A tyrosine on a strand of the bacterial toxin RelG marks the site under study, which extends from that strand across the neighbouring helices. The binder is a 67-residue minibinder that meets this surface with its first and third helices and a loop. All structures here are computed, and every verdict on binding comes from a prediction about the interface, not from a measurement.

Target sequence: MHYEVVYEKKAIKSLSKLDKGQQRMIMGWITKNLVQTDNPRQQGKALKGELKEYWRYRVGNYRLLADIDDDAIKIILIQIGHRKDIYSK

Starting binder, the first parent sequence: MGFMDVLAEYATLVAAGAGRNPRLARRVERLYRRLMRMLRQLRREGDPFADTLERIVLQYYRRFRRQ

This is the structural model for those sequences.
Amino acid sequence: MHYEVVYEKKAIKSLSKLDKGQQRMIMGWITKNLVQTDNPRQQGKALKGELKEYWRYRVGNYRLLADIDDDAIKIILIQIGHRKDIYSK
Amino acid sequence: MGFMDVLAEYATLVAAGAGRNPRLARRVERLYRRLMRMLRQLRREGDPFADTLERIVLQYYRRFRRQ
Repeated sequence: MHYEVVYEKKAIKSLSKLDKGQQRMIMGWITKNLVQTDNPRQQGKALKGELKEYWRYRVGNYRLLADIDDDAIKIILIQIGHRKDIYSK
Repeated sequence: MGFMDVLAEYATLVAAGAGRNPRLARRVERLYRRLMRMLRQLRREGDPFADTLERIVLQYYRRFRRQ
């Protein structure tokens, strides 16, 4: 089955703060690697600790915090941040 | 104000339950119409992400309509 990508408001807000080149680089990566994928865990890593239910993708200097919902067949993008920022909260 | 800034305000209002408040619901409808106009312009310019952006707008509009 092919996963649908869903953007949460926090991810959209994060993207809106980036310049257009970075927005397009990140959205291009998502379109290529996550949209309609059969294997949402082919890339990225599971997180630990308080975020243990979440998945992390790496796109250049940015990290995508995701909730992979296998029941709904969705990749829910929760937050997008610079690699230093997403680990602090 | 660029497309992503407008989209961020729109998504924030919908996520906060704006459909339950008449003033905020009117704001959401205005932002939706603005986003759809901007999408038409992006498609005329051949923007490769127009379909992805439209899916996001419609995802939130359906959520708004259910409030």

Each round is compared with the parent sequence, meaning the best design up to that point.

## Round 1: Q59Y

With Q59Y, predicted binding is stronger. Binder Gln59, on helix 3, rests against target Val6, and tyrosine keeps that partner. Its ring probably offers the valine a broader nonpolar surface. The edit is carried forward.

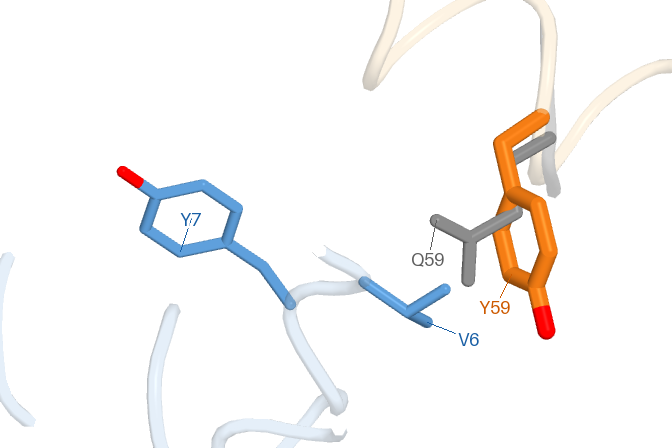
Q59Y beside target Val6 and Tyr7, with the old side chain gray, the new one orange and target residues blue. Only one of the repeated predictions is pictured each time, with dashes for its possible hydrogen bonds; the text follows the consensus of the predictions, so the two can differ.

## Round 2: D47E

D47E brings a predicted gain. Both acids form a salt bridge from the binder's loop to target Arg24, so the contacts do not separate them, though glutamate's extra reach may ease the geometry. Glu47 joins the parent sequence.

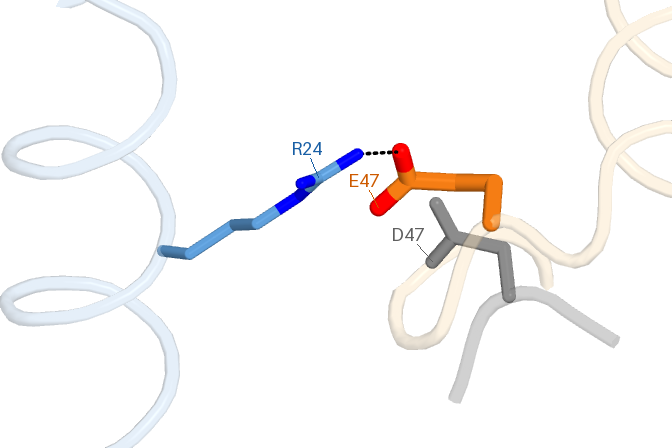
D47E with target Arg24.

## Round 3: D5T/A11W/Y60L

D5T/A11W/Y60L is predicted to bind far worse and is dropped. In the parent sequence, Asp5 grazes target Ser16, Ala11 lies against target Lys9, and Tyr60 hydrogen-bonds to the target backbone at Tyr7 and Lys9 while covering Ile12. The variant cannot be placed reliably. Leucine has no hydroxyl for such bonds, but this round isolates no edit.

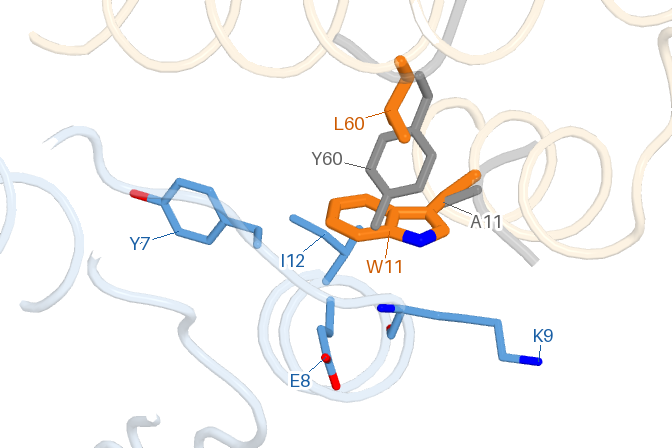
A11W/Y60L near target Tyr7, Glu8, Lys9 and Ile12.

## Round 4: Y59R

Predicted binding is weaker with Y59R. The arginine keeps the contact with target Val6 and adds a salt bridge to target Glu4, but also sits near target Lys74. Repulsion between like charges, or loss of the ring, may outweigh the bridge. Tyr59 stays.

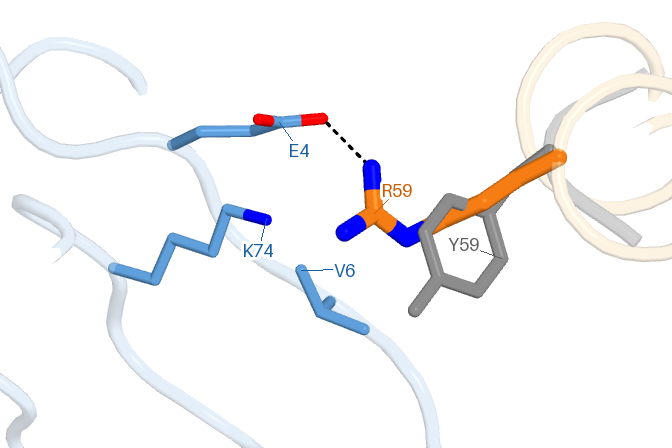
Y59R among target Glu4, Val6 and Lys74.

## Round 5: M4H/D5S/I56F

M4H/D5S/I56F gives a large predicted loss. Beforehand, binder Met4 lies against target Leu15 and Ser16, Asp5 brushes target Ser16, and Ile56 meets target Tyr7. Afterwards there is no dependable model of the complex. Reshaping two nonpolar contacts could be responsible, though the effects cannot be separated. The parent sequence stands.

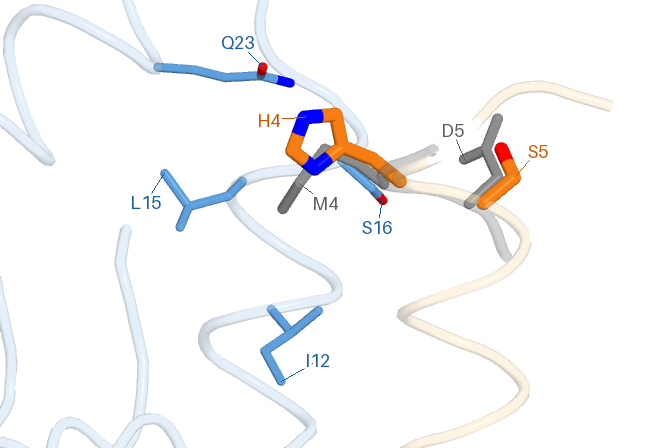
M4H/D5S, overlaid on the earlier design's pose, with target Ile12, Leu15, Ser16 and Gln23.

## Round 6: I56W

I56W makes predicted binding much weaker and is set aside. Isoleucine on helix 3 fits against target Tyr7, whereas the tryptophan variant finds no convincing placement. The indole is probably too bulky for this space.

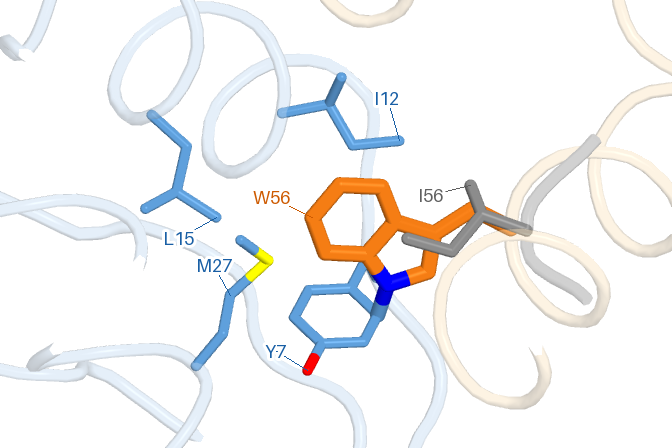
I56W with target Tyr7, Ile12, Leu15 and Met27.

## Round 7: R63K

R63K leaves predicted binding about the same. Binder Arg63, on helix 3, only skims target Glu8, and lysine makes no lasting contact, which suggests the position contributes little. Arg63 remains.

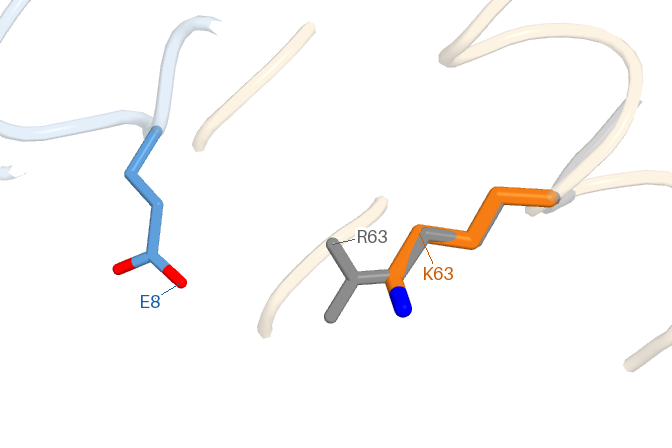
R63K beside target Glu8.

## Round 8: E47D/Y59R/R63Q

E47D/Y59R/R63Q is predicted to bind much worse. Binder Asp47 still pairs with target Arg24, Arg59 again meets target Glu4 and Val6 close to Lys74, and Gln63 loses the faint contact with target Glu8. Asp47 and Arg59 each trail the parent sequence's residue in single comparisons, so their costs may add up. None of these edits is kept.

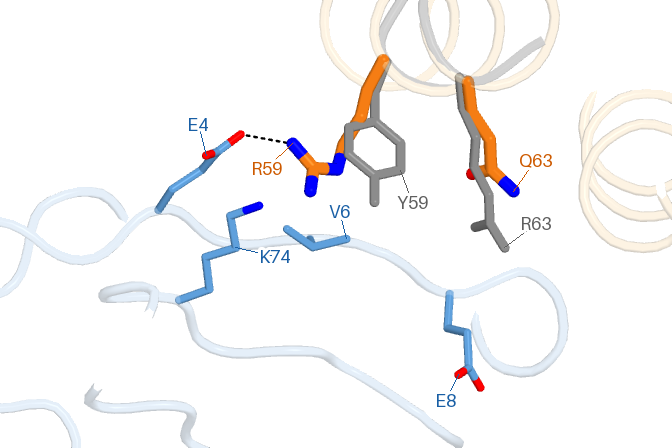
Y59R/R63Q with target Glu4, Val6, Glu8 and Lys74.

## Round 9: Y60V

Y60V causes a large predicted loss. Valine on helix 3 gives up the hydrogen bonds to the backbone of target Tyr7 and Lys9 and hardly reaches Ile12. Binder Thr12 replaces Ala11 against target Lys9, and Ile56 picks up target Ile12, apparently without compensating. Tyr60 is retained, and likely matters for both its ring and its hydroxyl.

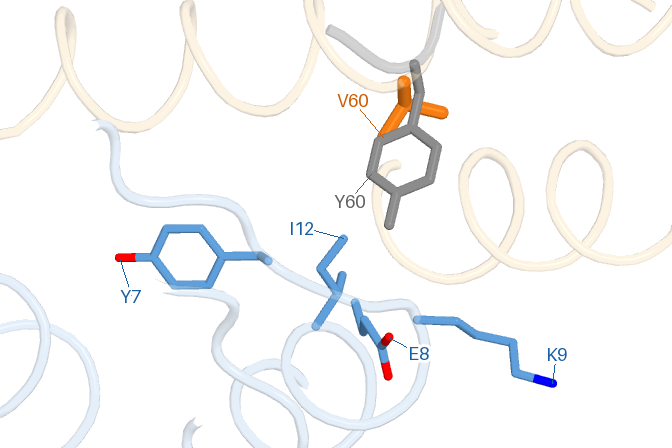
Y60V near target Tyr7, Glu8, Lys9 and Ile12.

## Round 10: M4Q

With M4Q, predicted binding is far weaker. Methionine on helix 1 contacts target Leu15 and Ser16, while the glutamine variant has no trustworthy pose. The side chains are similar in length, which points to nonpolar character as the need here. Met4 stays.

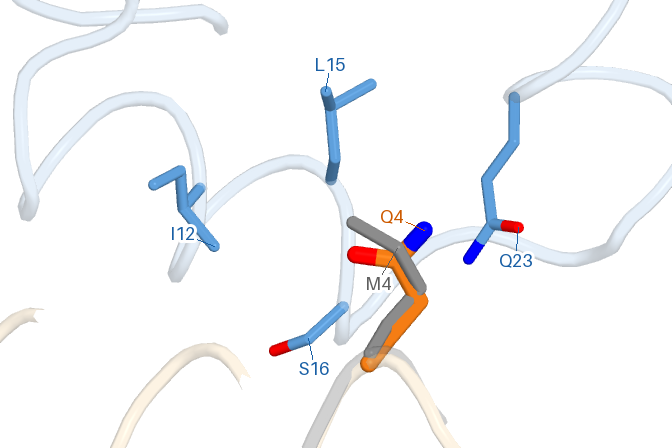
M4Q, overlaid on the earlier design's pose, with target Ile12, Leu15, Ser16 and Gln23.

## Round 11: I56V

I56V is predicted to bind far worse and is discarded. Valine still lies against target Tyr7, so the contacts do not explain the drop. Taken with I56W, the result suggests a close fit that tolerates neither a smaller side chain nor a much larger one.

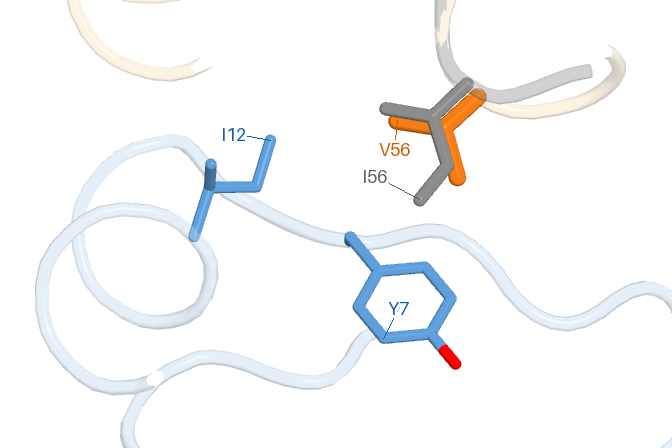
I56V beside target Tyr7 and Ile12.

## Round 12: L53Y

L53Y yields a predicted gain. Leucine and tyrosine at this helix 3 position both touch target Met27 only lightly. Elsewhere, binder Thr52 settles against target Tyr7 and Met27, and Glu47 loses its bridge to target Arg24. The benefit may therefore be indirect, through a shift in how the helix sits. Tyr53 enters the parent sequence.

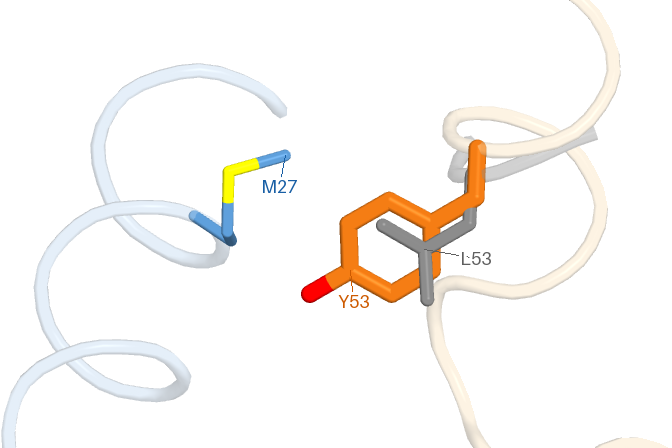
L53Y with target Met27.

## Round 13: A8G

A8G produces a large predicted loss. Binder Ala8, on helix 1, grazes target Ile12, Lys13 and Ser16, and glycine loses only the last of these. That seems too little to explain the result, and glycine's tendency to destabilize helices is a likelier cause. Ala8 is kept.

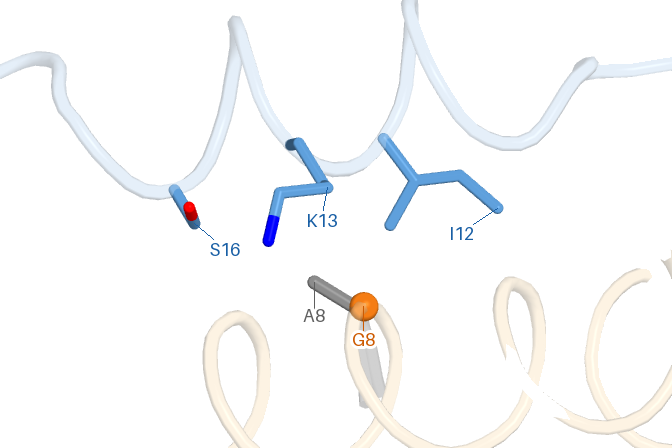
A8G near target Ile12, Lys13 and Ser16.

## Round 14: A11W

Predicted binding is much weaker with A11W alone. Alanine on helix 1 sits against target Lys9, and with tryptophan the binder cannot be positioned with confidence, probably because of crowding. The edit could account for much of the loss in round 3, and it is dropped.

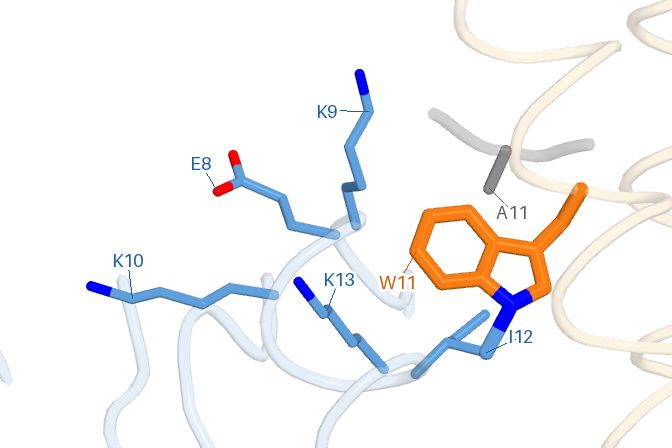
A11W with target Glu8, Lys9, Lys10, Ile12 and Lys13.

## Round 15: L7G

L7G is predicted to bind much worse. Binder Leu7, on helix 1, presses against target Ile12, which glycine scarcely reaches. The bridge from binder Glu47 to target Arg24 returns, but lost nonpolar packing and a looser helix plausibly count for more. Leu7 remains.

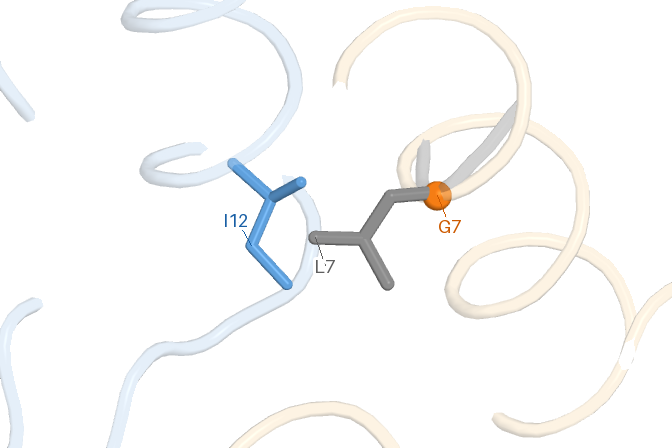
L7G beside target Ile12.

## Round 16: D5N

Predicted binding is essentially unchanged by D5N. Either residue on helix 1 just brushes target Ser16, so the charge seems dispensable. Binder Ala8 closes on target Ile12 and Glu47 regains target Arg24, with no evident benefit. The parent sequence keeps Asp5.

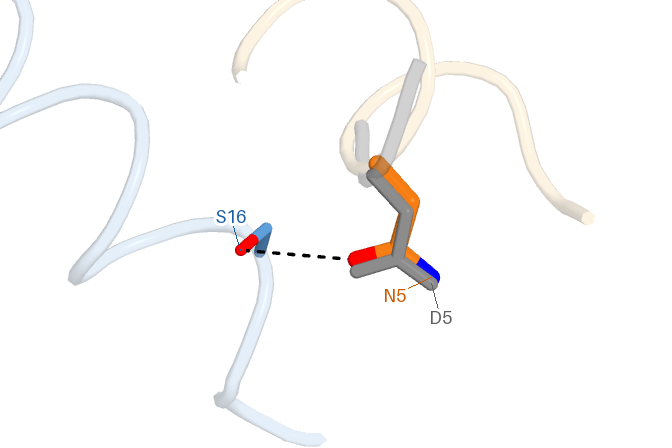
D5N with target Ser16.

## Round 17: D5S/F49L/Y59R

D5S/F49L/Y59R is predicted to bind better. On helix 3, Phe49 covers target Arg24, Met27 and Gly28, while Leu49 covers Met27, Gly28 and Thr31. Binder Ser5 still only grazes target Ser16, and Arg59 keeps target Val6 while pairing with Glu4 near Lys74.

Elsewhere, binder Met4 gains target Gln23, Ala8 gains target Lys13, and Glu47 bridges to target Arg24 again. Binder Ala11 leaves target Lys9, and Thr52 leaves target Tyr7 and Met27.

Since Y59R alone is a predicted loss in an earlier background and position 5 looks tolerant, F49L is a plausible contributor, but no variant isolates it. All three edits are carried forward.

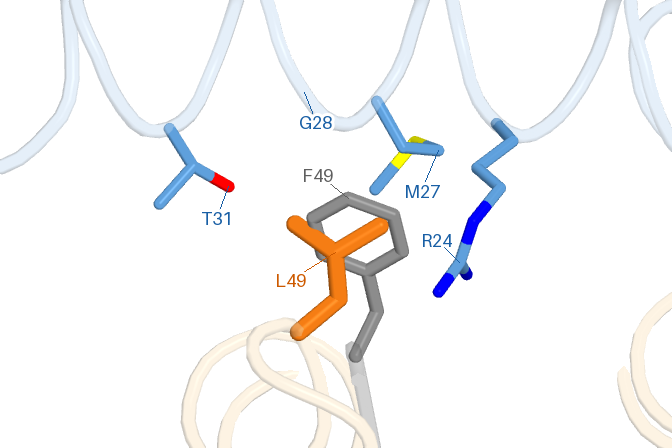
F49L among target Arg24, Met27, Gly28 and Thr31.

## Round 18: L7R

L7R leads to a large predicted loss and is not kept. Leucine rests on target Ile12, whereas the arginine variant has no reliable placement. Together with L7G, this suggests that the position needs nonpolar bulk.

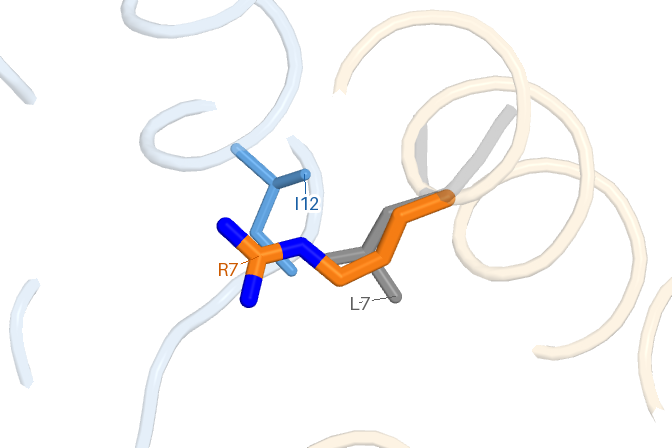
L7R, overlaid on the earlier design's pose, with target Ile12.

## The best design

The round 17 variant ranks highest and is predicted to bind far better than the start, with a confidently modelled interface. Its net edits are D5S/D47E/F49L/L53Y/Q59R.

Final sequence: MGFMSVLAEYATLVAAGAGRNPRLARRVERLYRRLMRMLRQLRREGEPLADTYERIVLRYYRRFRRQ

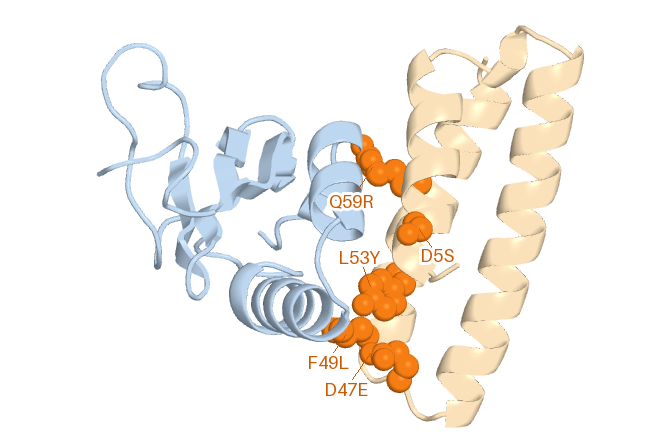
The whole final complex, with the target pale blue, the binder pale orange and side chains that differ from the start as orange spheres.

## What RelG wants from a binder

On binder helix 1, the predictions favor nonpolar side chains: Met4 against target Leu15, Ser16 and Gln23, and Leu7 against target Ile12. Small, helix-forming alanine suits positions 8 and 11.

On helix 3, they favor a closely fitting Ile56 against target Tyr7, and Tyr60 to hydrogen-bond with the target backbone while covering Ile12. Tyrosine is preferred to leucine at binder position 53, beside target Met27. Binder Leu49 meets the same target helix, where Thr52 hydrogen-bonds to target Thr31, though neither binder residue is tested alone. At position 59, tyrosine leads the single comparisons even though the best design carries arginine. In the loop, Glu47 is preferred to aspartate opposite target Arg24. Positions 5 and 63 accept conservative changes.

The predictions argue against glutamine at 4, glycine at 7 or 8, arginine at 7, tryptophan at 11 or 56, and valine at 56 or 60. They favor keeping the nonpolar fit and the backbone hydrogen bonds intact, since an added salt bridge does not reliably bring a predicted gain.